Refining a minibinder against a bacterial nuclear transport factor 2 family protein

The target is a bacterial protein of the nuclear transport factor 2 family, and the sequence used here may be a single domain of it. Its site takes in the end of a helix, the loop that follows, and a nearby turn between two strands. The binder is a helical miniprotein of 86 residues. All structures here are computed, and every verdict on binding is a prediction drawn from a modeled interface rather than a measurement.

Target sequence: MDDREQKLATLRAILEGFNAHDVDAILRHFSRDCVFESPRGPEPCGRRFEGIEEVHRGLSARFETIPDVRYDSHGDFVDGDRAVSEWTIRGTTTDGAAIEVRGCDIWTFAPDGRVAVKNSFWKIRDE

Starting binder sequence: QPPSLDEILAFLREDDPDLYKELRDAYRQFFAFRRIPDYKDPERRARIEALREAVRRLRERLRERGLRLTAADVLALARYFKEHHQ

Modelled complex:
């Protein structure tokens, strides 16, 4: 049992779920008490979603606001219970505006190997 | 003050039915492509450009009436046309 390799496999499965727009497939890797912090929102952390129900809504909102969204991976690494995924997010918002920006997730894993925290960041693109 | 979805739809149906049809068609085509699209496809680019222009014109028409189209309004409009198949 290689926890590092399992965590990397989990992150790849989550990315596949994002690119399939399948929130349920994504969330089966998450703890019931999970947290998602979106890259934008009214708070210093962006916007915080706590627990499976709120996180489901937060992730679903991505697919509603950018219906053609795709993440192109630039790699992952894992160090203990923490991990980073780097990617480019691409798509079109419902008003036709293009999205193309580099970003990352900082992950925290629970002791059972499920995701406890997904903390998302985007580069700030002026304009 | 931002308009409601009902106000936007009433405006489109009563005051600019051609723009209503353009938005409906643009959203229908926008939602018809695959979720993981080929971003290099010129047909996809043309559909996105048509949607952007239709929304830009709606924003301009509402601004002429003192109304500001918000991101929430655009999302609501998109949901409306996604659920209504021509």
């Amino acid at each position: 049992m290689d926890d590092r390799e399992q965590k990397l496999a989990t992150l790849r499965a989550i990315l596949e779920g994002f690119n399939a727009h399948d929130v349920d497939a994504i969330l089966r890797h998450f703890s019931r008490d999970c947290v998602f912090e979106s890259p934008r929102g009214p708070e210093p952390c962006g916007r915080r979603f706590e627990g499976i129900e709120e996180v489901h809504r937060g992730l679903s909102a991505r697919f509603e606001t950018i219906p053609d969204v795709r993440y192109d991976s630039h790699g992952d690494f894992v160090d203990g219970d923490r991990a980073v995924s780097e990617w480019t997010i691409r798509g079109t918002t419902t008003d036709g505006a293009a999205i193309e920006v580099r970003g990352c997730d900082i992950w925290t894993f629970a002791p059972d190997g499920r995701v406890a925290v997904k903390n998302s960041f985007w580069k700030i693109r002026d304009e | 003050q931002p308009p409601s979805l009902d106000e936007i739809l009433a405006f489109l149906r009563e005051d600019d039915p051609d723009l209503y049809k353009e938005l409906r068609d643009a959203y229908r085509q926008f939602f018809a492509f695959r979720r993981i699209p080929d971003y290099k496809d010129p047909e996809r680019r043309a559909r996105i450009e048509a949607l952007r222009e239709a929304v830009r014109r709606l924003r301009e028409r509402l601004r002429e009436r003192g109304l500001r189209l918000t991101a929430a309004d655009v999302l609501a409009l998109a949901r409306y046309f996604k659920e209504h198949h021509q």

On the target, E64 and T65 lie in the helix, P67 and D68 in the loop, and T94 and D95 in the turn, flanked by T92 and G96. The starting binder meets them with helices 2, 3 and 4 and the loop after helix 2. Each round makes one or more substitutions in the template, the leading design at that point, and is judged against it.

The first round makes L75F in binder helix 4, where the leucine rests against target E64 and T65. The substitution is predicted to weaken binding, and the model cannot place the variant on the target with confidence. A rigid aromatic ring may be too bulky for the space beside the target helix. The starting design remains the template.

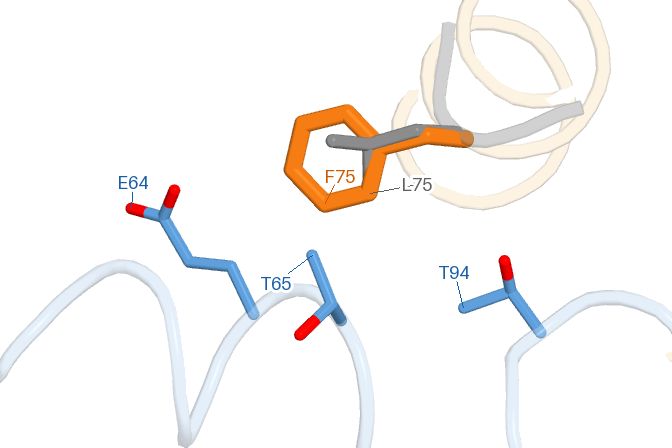
Binder L75F beside target E64, T65 and T94, with the old side chain in gray, the new one in orange and target residues in blue. Only one of the repeated predictions is pictured each time, with dashes for its possible hydrogen bonds; only those that persist from model to model count as bonds in the text.

Round 2 tries R56A in helix 3, at an arginine that has no lasting contact with the target. The change is predicted to be harmless, with binding about the same. Alanine makes no contact either, so this side chain seems to contribute little to the interface. With nothing gained, the template keeps R56.

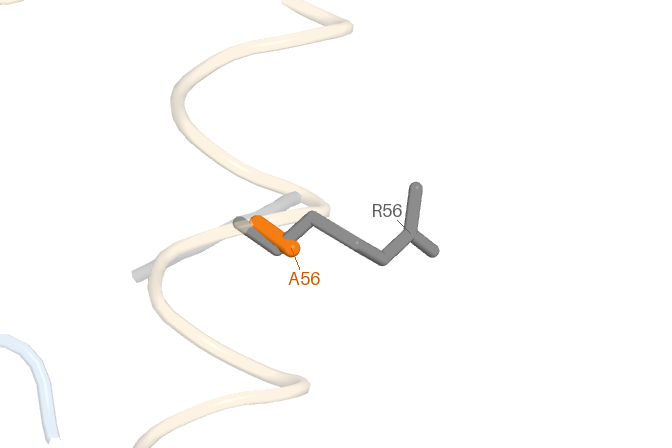
Binder R56A, with no target residue near enough to be drawn.

Round 3 combines F30V+I36T+P37L. Binder F30, in helix 2, lies against target P67, T92 and T94, while I36 and P37, in the following loop, touch target R70 and D68 respectively. Predicted binding is much weaker, and no reliable complex emerges. Valine probably cannot span the target's loop and turn as the ring does, but a more polar residue at 36 or a loop loosened by losing its proline could also be responsible. All three substitutions are dropped.

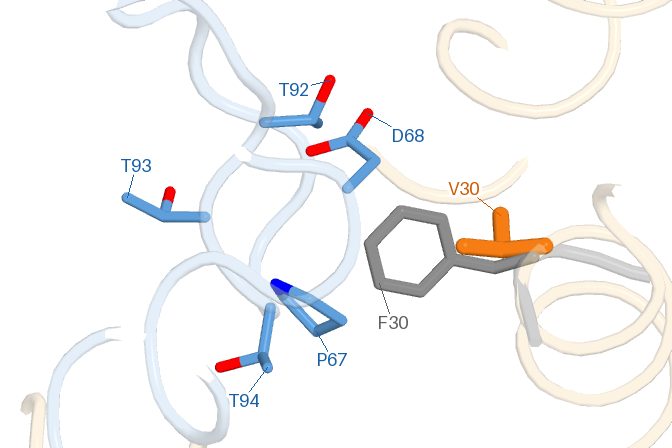
Binder F30V, overlaid on the earlier design's pose, with target P67, D68, T92, T93 and T94.

Round 4 makes R34I+D41N+L75T. Binder R34 and D41 are loop residues with no consistent hold on the target, and L75 touches target E64 and T65. This variant comes out ahead in the prediction and becomes the template. I34 now lies against target P67 and D68, and T75 keeps the leucine's contacts while adding a hydrogen bond to target T94. N41 stays clear of the target. Elsewhere, binder Y27 and F30 lose their packing against T94, and binder Y39 leaves target R90. A nonpolar side chain suits a proline ring, and a small hydroxyl-bearing one suits a threonine-rich surface, but none of the three substitutions can be credited separately.

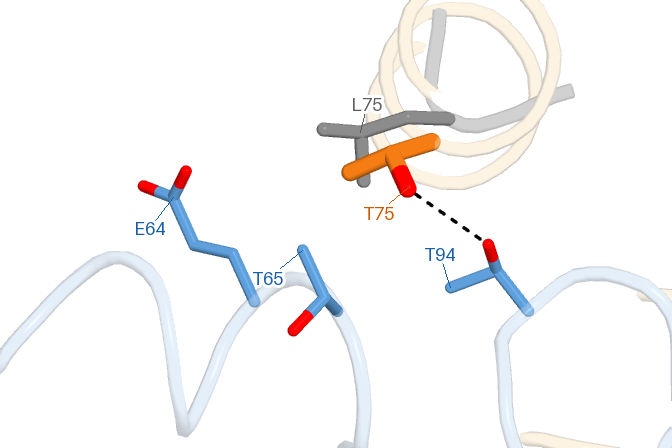
Binder L75T with target E64, T65 and T94.

Round 5 repeats R56A on the new template, where the arginine still does not engage the target. Predicted binding is essentially unchanged. Alanine again forms no contact, which supports the view that position 56 lies outside the interface. The substitution is not carried forward.

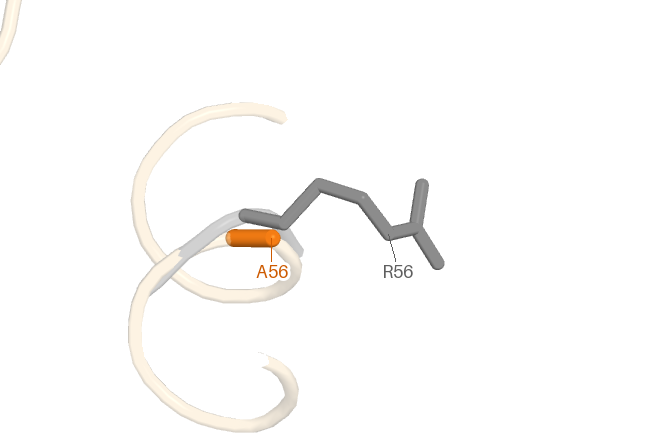
Binder R56A in the updated template, with no target residue within drawing range.

Round 6 tests Y27Q in helix 2, where the tyrosine forms a hydrogen bond to the backbone of target T94. This is predicted to diminish binding sharply, and the binder's placement becomes uncertain. Glutamine can also form hydrogen bonds, but it is shorter and more flexible. The likely lesson is that this backbone contact needs the reach and rigidity of the tyrosine ring. Y27 stays.

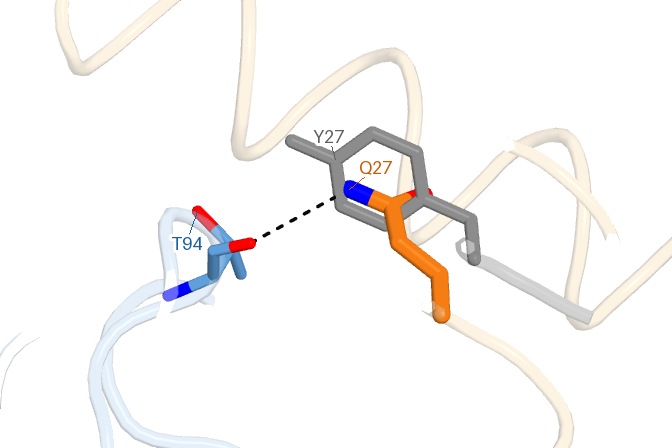
Binder Y27Q with target T94.

In round 7 the substitution is R45V, at a helix 3 arginine with no regular partner on the target. It is predicted to be helpful, and V45 joins the template. The valine has no partner either, so the contacts do not explain the gain. An indirect effect on the binder's shape or charge is possible.

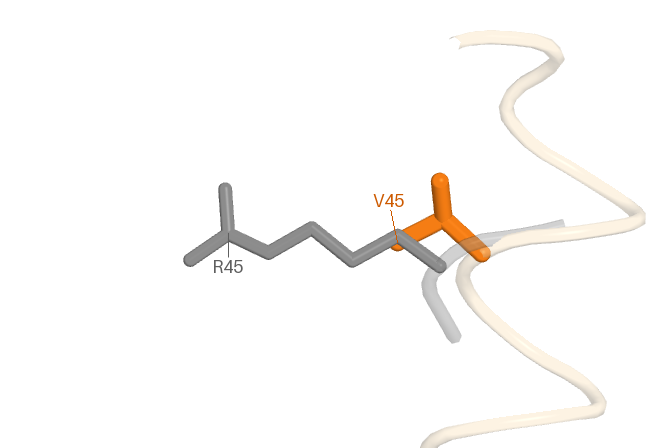
Binder R45V, with no target residue close enough to appear.

Round 8 makes I34V, shortening the loop side chain that lies against target P67 and D68. The change is predicted to be harmless but brings no clear gain. Valine holds the same contacts, and binder Y39 returns to target R90. Either branched nonpolar residue appears to cover this patch adequately. The template retains I34.

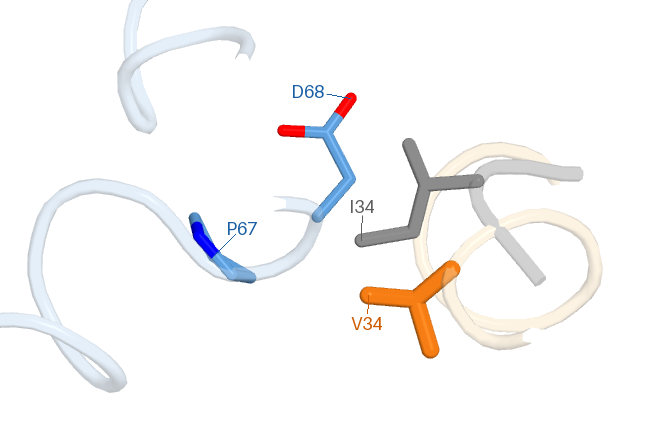
Binder I34V with target P67 and D68.

Round 9 turns to I48L in helix 3, where the isoleucine sits against target T92 and G96. The variant comes out behind in the prediction. Leucine keeps T92 but loses G96, which binder L51 now touches instead. Glycine has no side chain, so contact with it requires a close fit to the backbone. Leucine matches isoleucine in size but branches farther out, and probably fits less well. The template is unchanged.

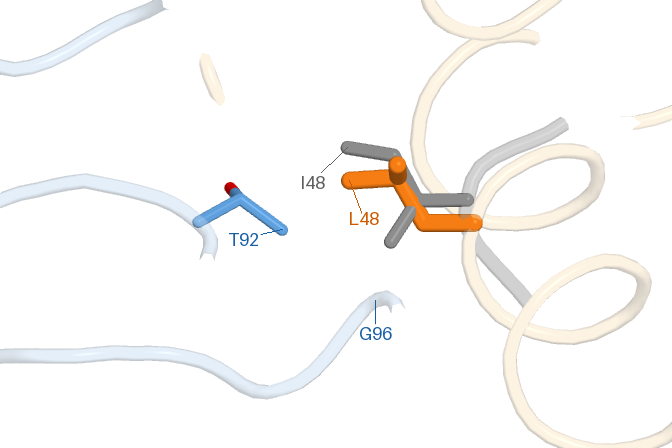
Binder I48L with target T92 and G96.

Round 10 tries I48T, replacing the same isoleucine over target T92 and G96. Predicted binding is weaker. Threonine only grazes those residues, although binder R52 gains a contact with target A97. Threonine branches where isoleucine does but is smaller and polar. Taken with the leucine result, this suggests that the position needs both the shape and the nonpolar bulk of isoleucine, which is kept.

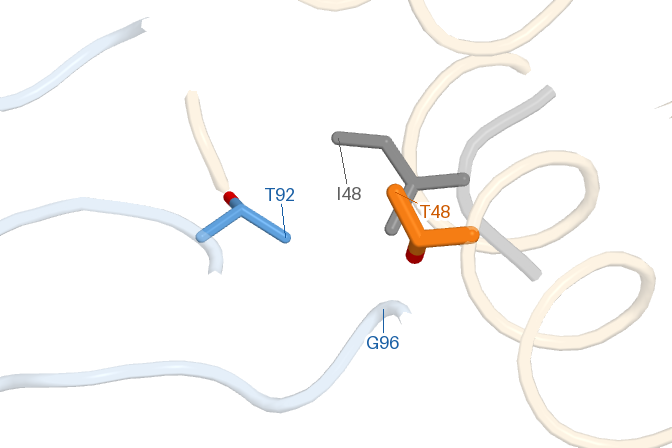
Binder I48T with target T92 and G96.

Round 11 makes A78H in helix 4, where the alanine's methyl group meets target T94. The substitution is predicted to be very harmful, and the model finds no dependable way to dock the variant. If an alanine already reaches the target, there is probably no room for an imidazole ring. The template keeps A78.

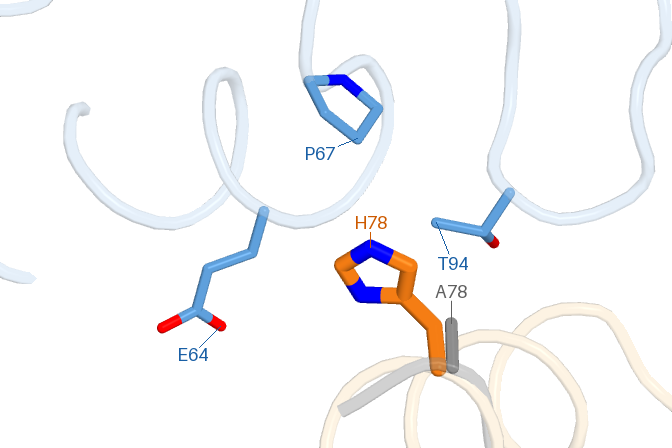
Binder A78H, superimposed on the earlier design's pose, with target E64, P67 and T94.

Round 12 replaces that same alanine, next to target T94, with lysine in A78K. Predicted binding is far weaker, again without a trustworthy pose. Lysine is flexible and might in principle pair with nearby target E64, yet it fares as poorly as histidine. Both results point to a tight space that excludes large polar side chains, and A78 stays.

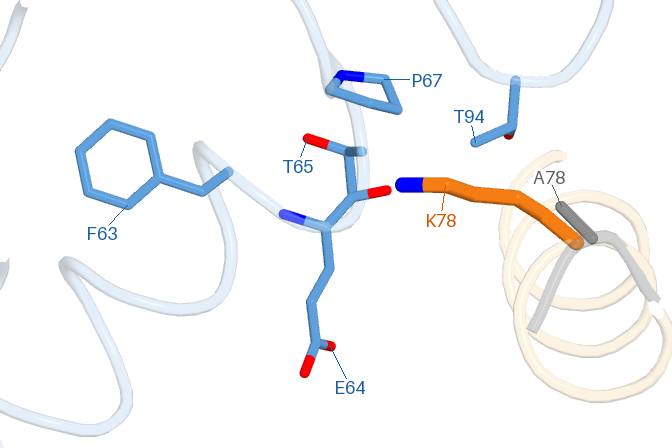
Binder A78K, laid over the earlier design's pose, with target F63, E64, T65, P67 and T94.

Round 13 tests R47A, at a helix 3 arginine that does not consistently reach the target. The change is predicted to boost binding and enters the template. A47 makes no contact itself, but the interface shifts. Binder I34 gains target T92 and leaves P67, binder F31 also leaves P67, and T75 loses its hydrogen bond to target T94. These shifts do not readily account for the gain. Alanine favors helices and may steady helix 3, although R56A in the same helix brought no such benefit.

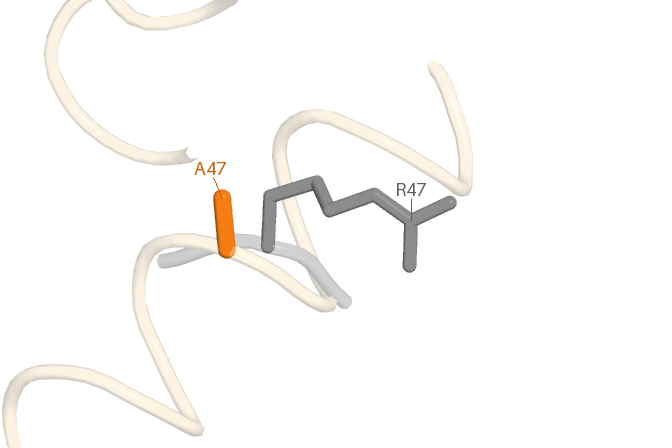
Binder R47A, with no target residue near enough to be shown.

Round 14 makes T75I in helix 4, where the threonine touches target E64 and T65. Predicted binding stays about level. Isoleucine keeps only the contact with T65. The threonine hydroxyl therefore seems dispensable in this template, and the position appears to accept small or medium side chains more readily than the ring tried earlier. T75 is retained.

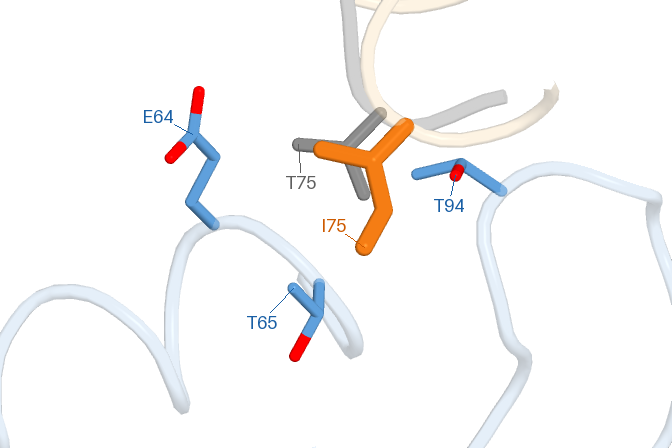
Binder T75I with target E64, T65 and T94.

Round 15 tries L51M in helix 3, where the leucine lies against target D95. The substitution is predicted to weaken binding. Methionine touches target T94 instead, and its neighbors rearrange. Binder F30 trades T94 for D68, F31 regains P67, T75 recovers its hydrogen bond to T94, and I34 loses T92. A salt bridge that the template has by now formed between binder R59 and target D95 also breaks. The longer side chain probably unsettles the fit around the turn, at a cost the new contacts do not repay. L51 stays.

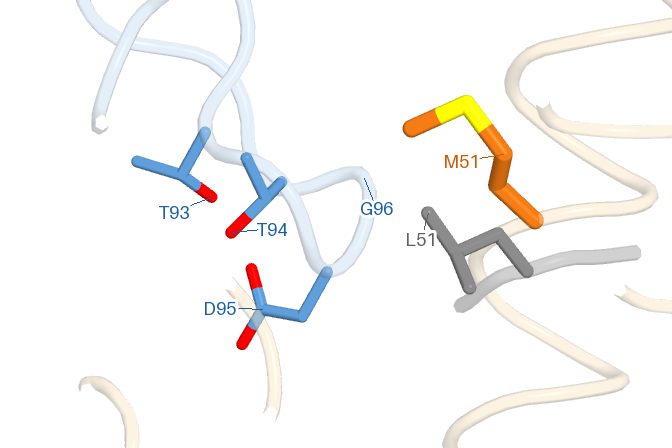
Binder L51M with target T93, T94, D95 and G96.

Round 16 combines Y27R+F30M+L51Y. Binder Y27 hydrogen-bonds to the backbone of target T94, F30 lies against target P67, T92 and T94, and L51 touches target D95. The variant comes out far behind in the prediction, with no well-defined complex. Two aromatic rings are removed from around the turn and a bulky one is added at another point on it. The damage cannot be assigned to one substitution, though single changes at 27 and 51 were already unfavorable. None is adopted.

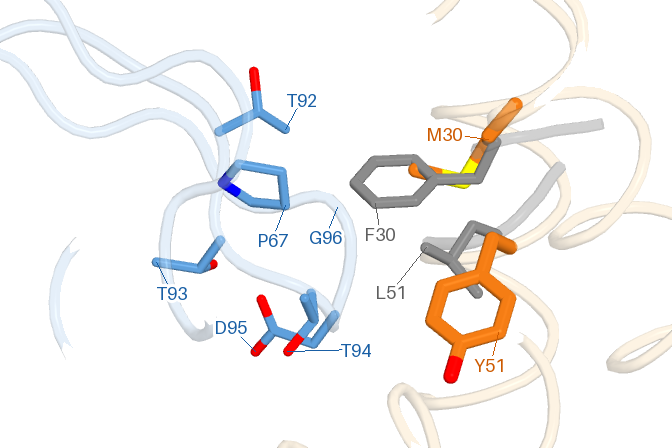
Binder F30M and L51Y, overlaid on the earlier design's pose, with target P67, T92, T93, T94, D95 and G96.

The best design overall is the template from round 13, which carries R34I+D41N+R45V+R47A+L75T. Its predicted binding is much stronger than that of the starting design, and its interface is modeled with confidence.

Final binder sequence: QPPSLDEILAFLREDDPDLYKELRDAYRQFFAFIRIPDYKNPERVAAIEALREAVRRLRERLRERGLRLTAADVTALARYFKEHHQ

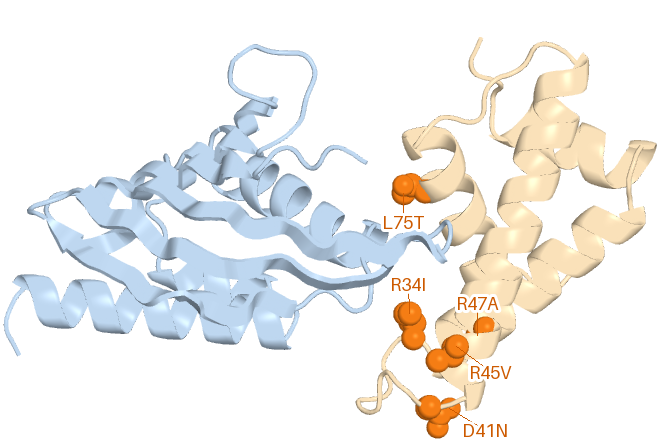
The whole final complex, with the target in pale blue, the binder in pale orange and the side chains that differ from the start as orange spheres.

For this target, the predictions favor a binder that closely surrounds the turn from T92 to G96. On the binder, that means tyrosine at 27 to reach the backbone of target T94, alanine at 78 beside the same residue, isoleucine at 48 over target T92 and G96, and leucine at 51 against target D95. Phenylalanine at 30, spanning target P67, T92 and T94, also appears worth keeping, though it was changed only in combination. Isoleucine or valine serves at 34, near target D68, and threonine or isoleucine at 75, near target T65. Binder R44, R59 and R79 form salt bridges with target D68, D95 and E64 respectively, and binder V55 and V74 touch the turn, but none of these was tested.

Away from the interface, the predictions prefer valine at 45 and alanine at 47 to arginine, and are indifferent between arginine and alanine at 56. They disfavor large polar residues at 78, an aromatic ring at 75, loss of the tyrosine at 27, and even conservative replacements at 48 and 51.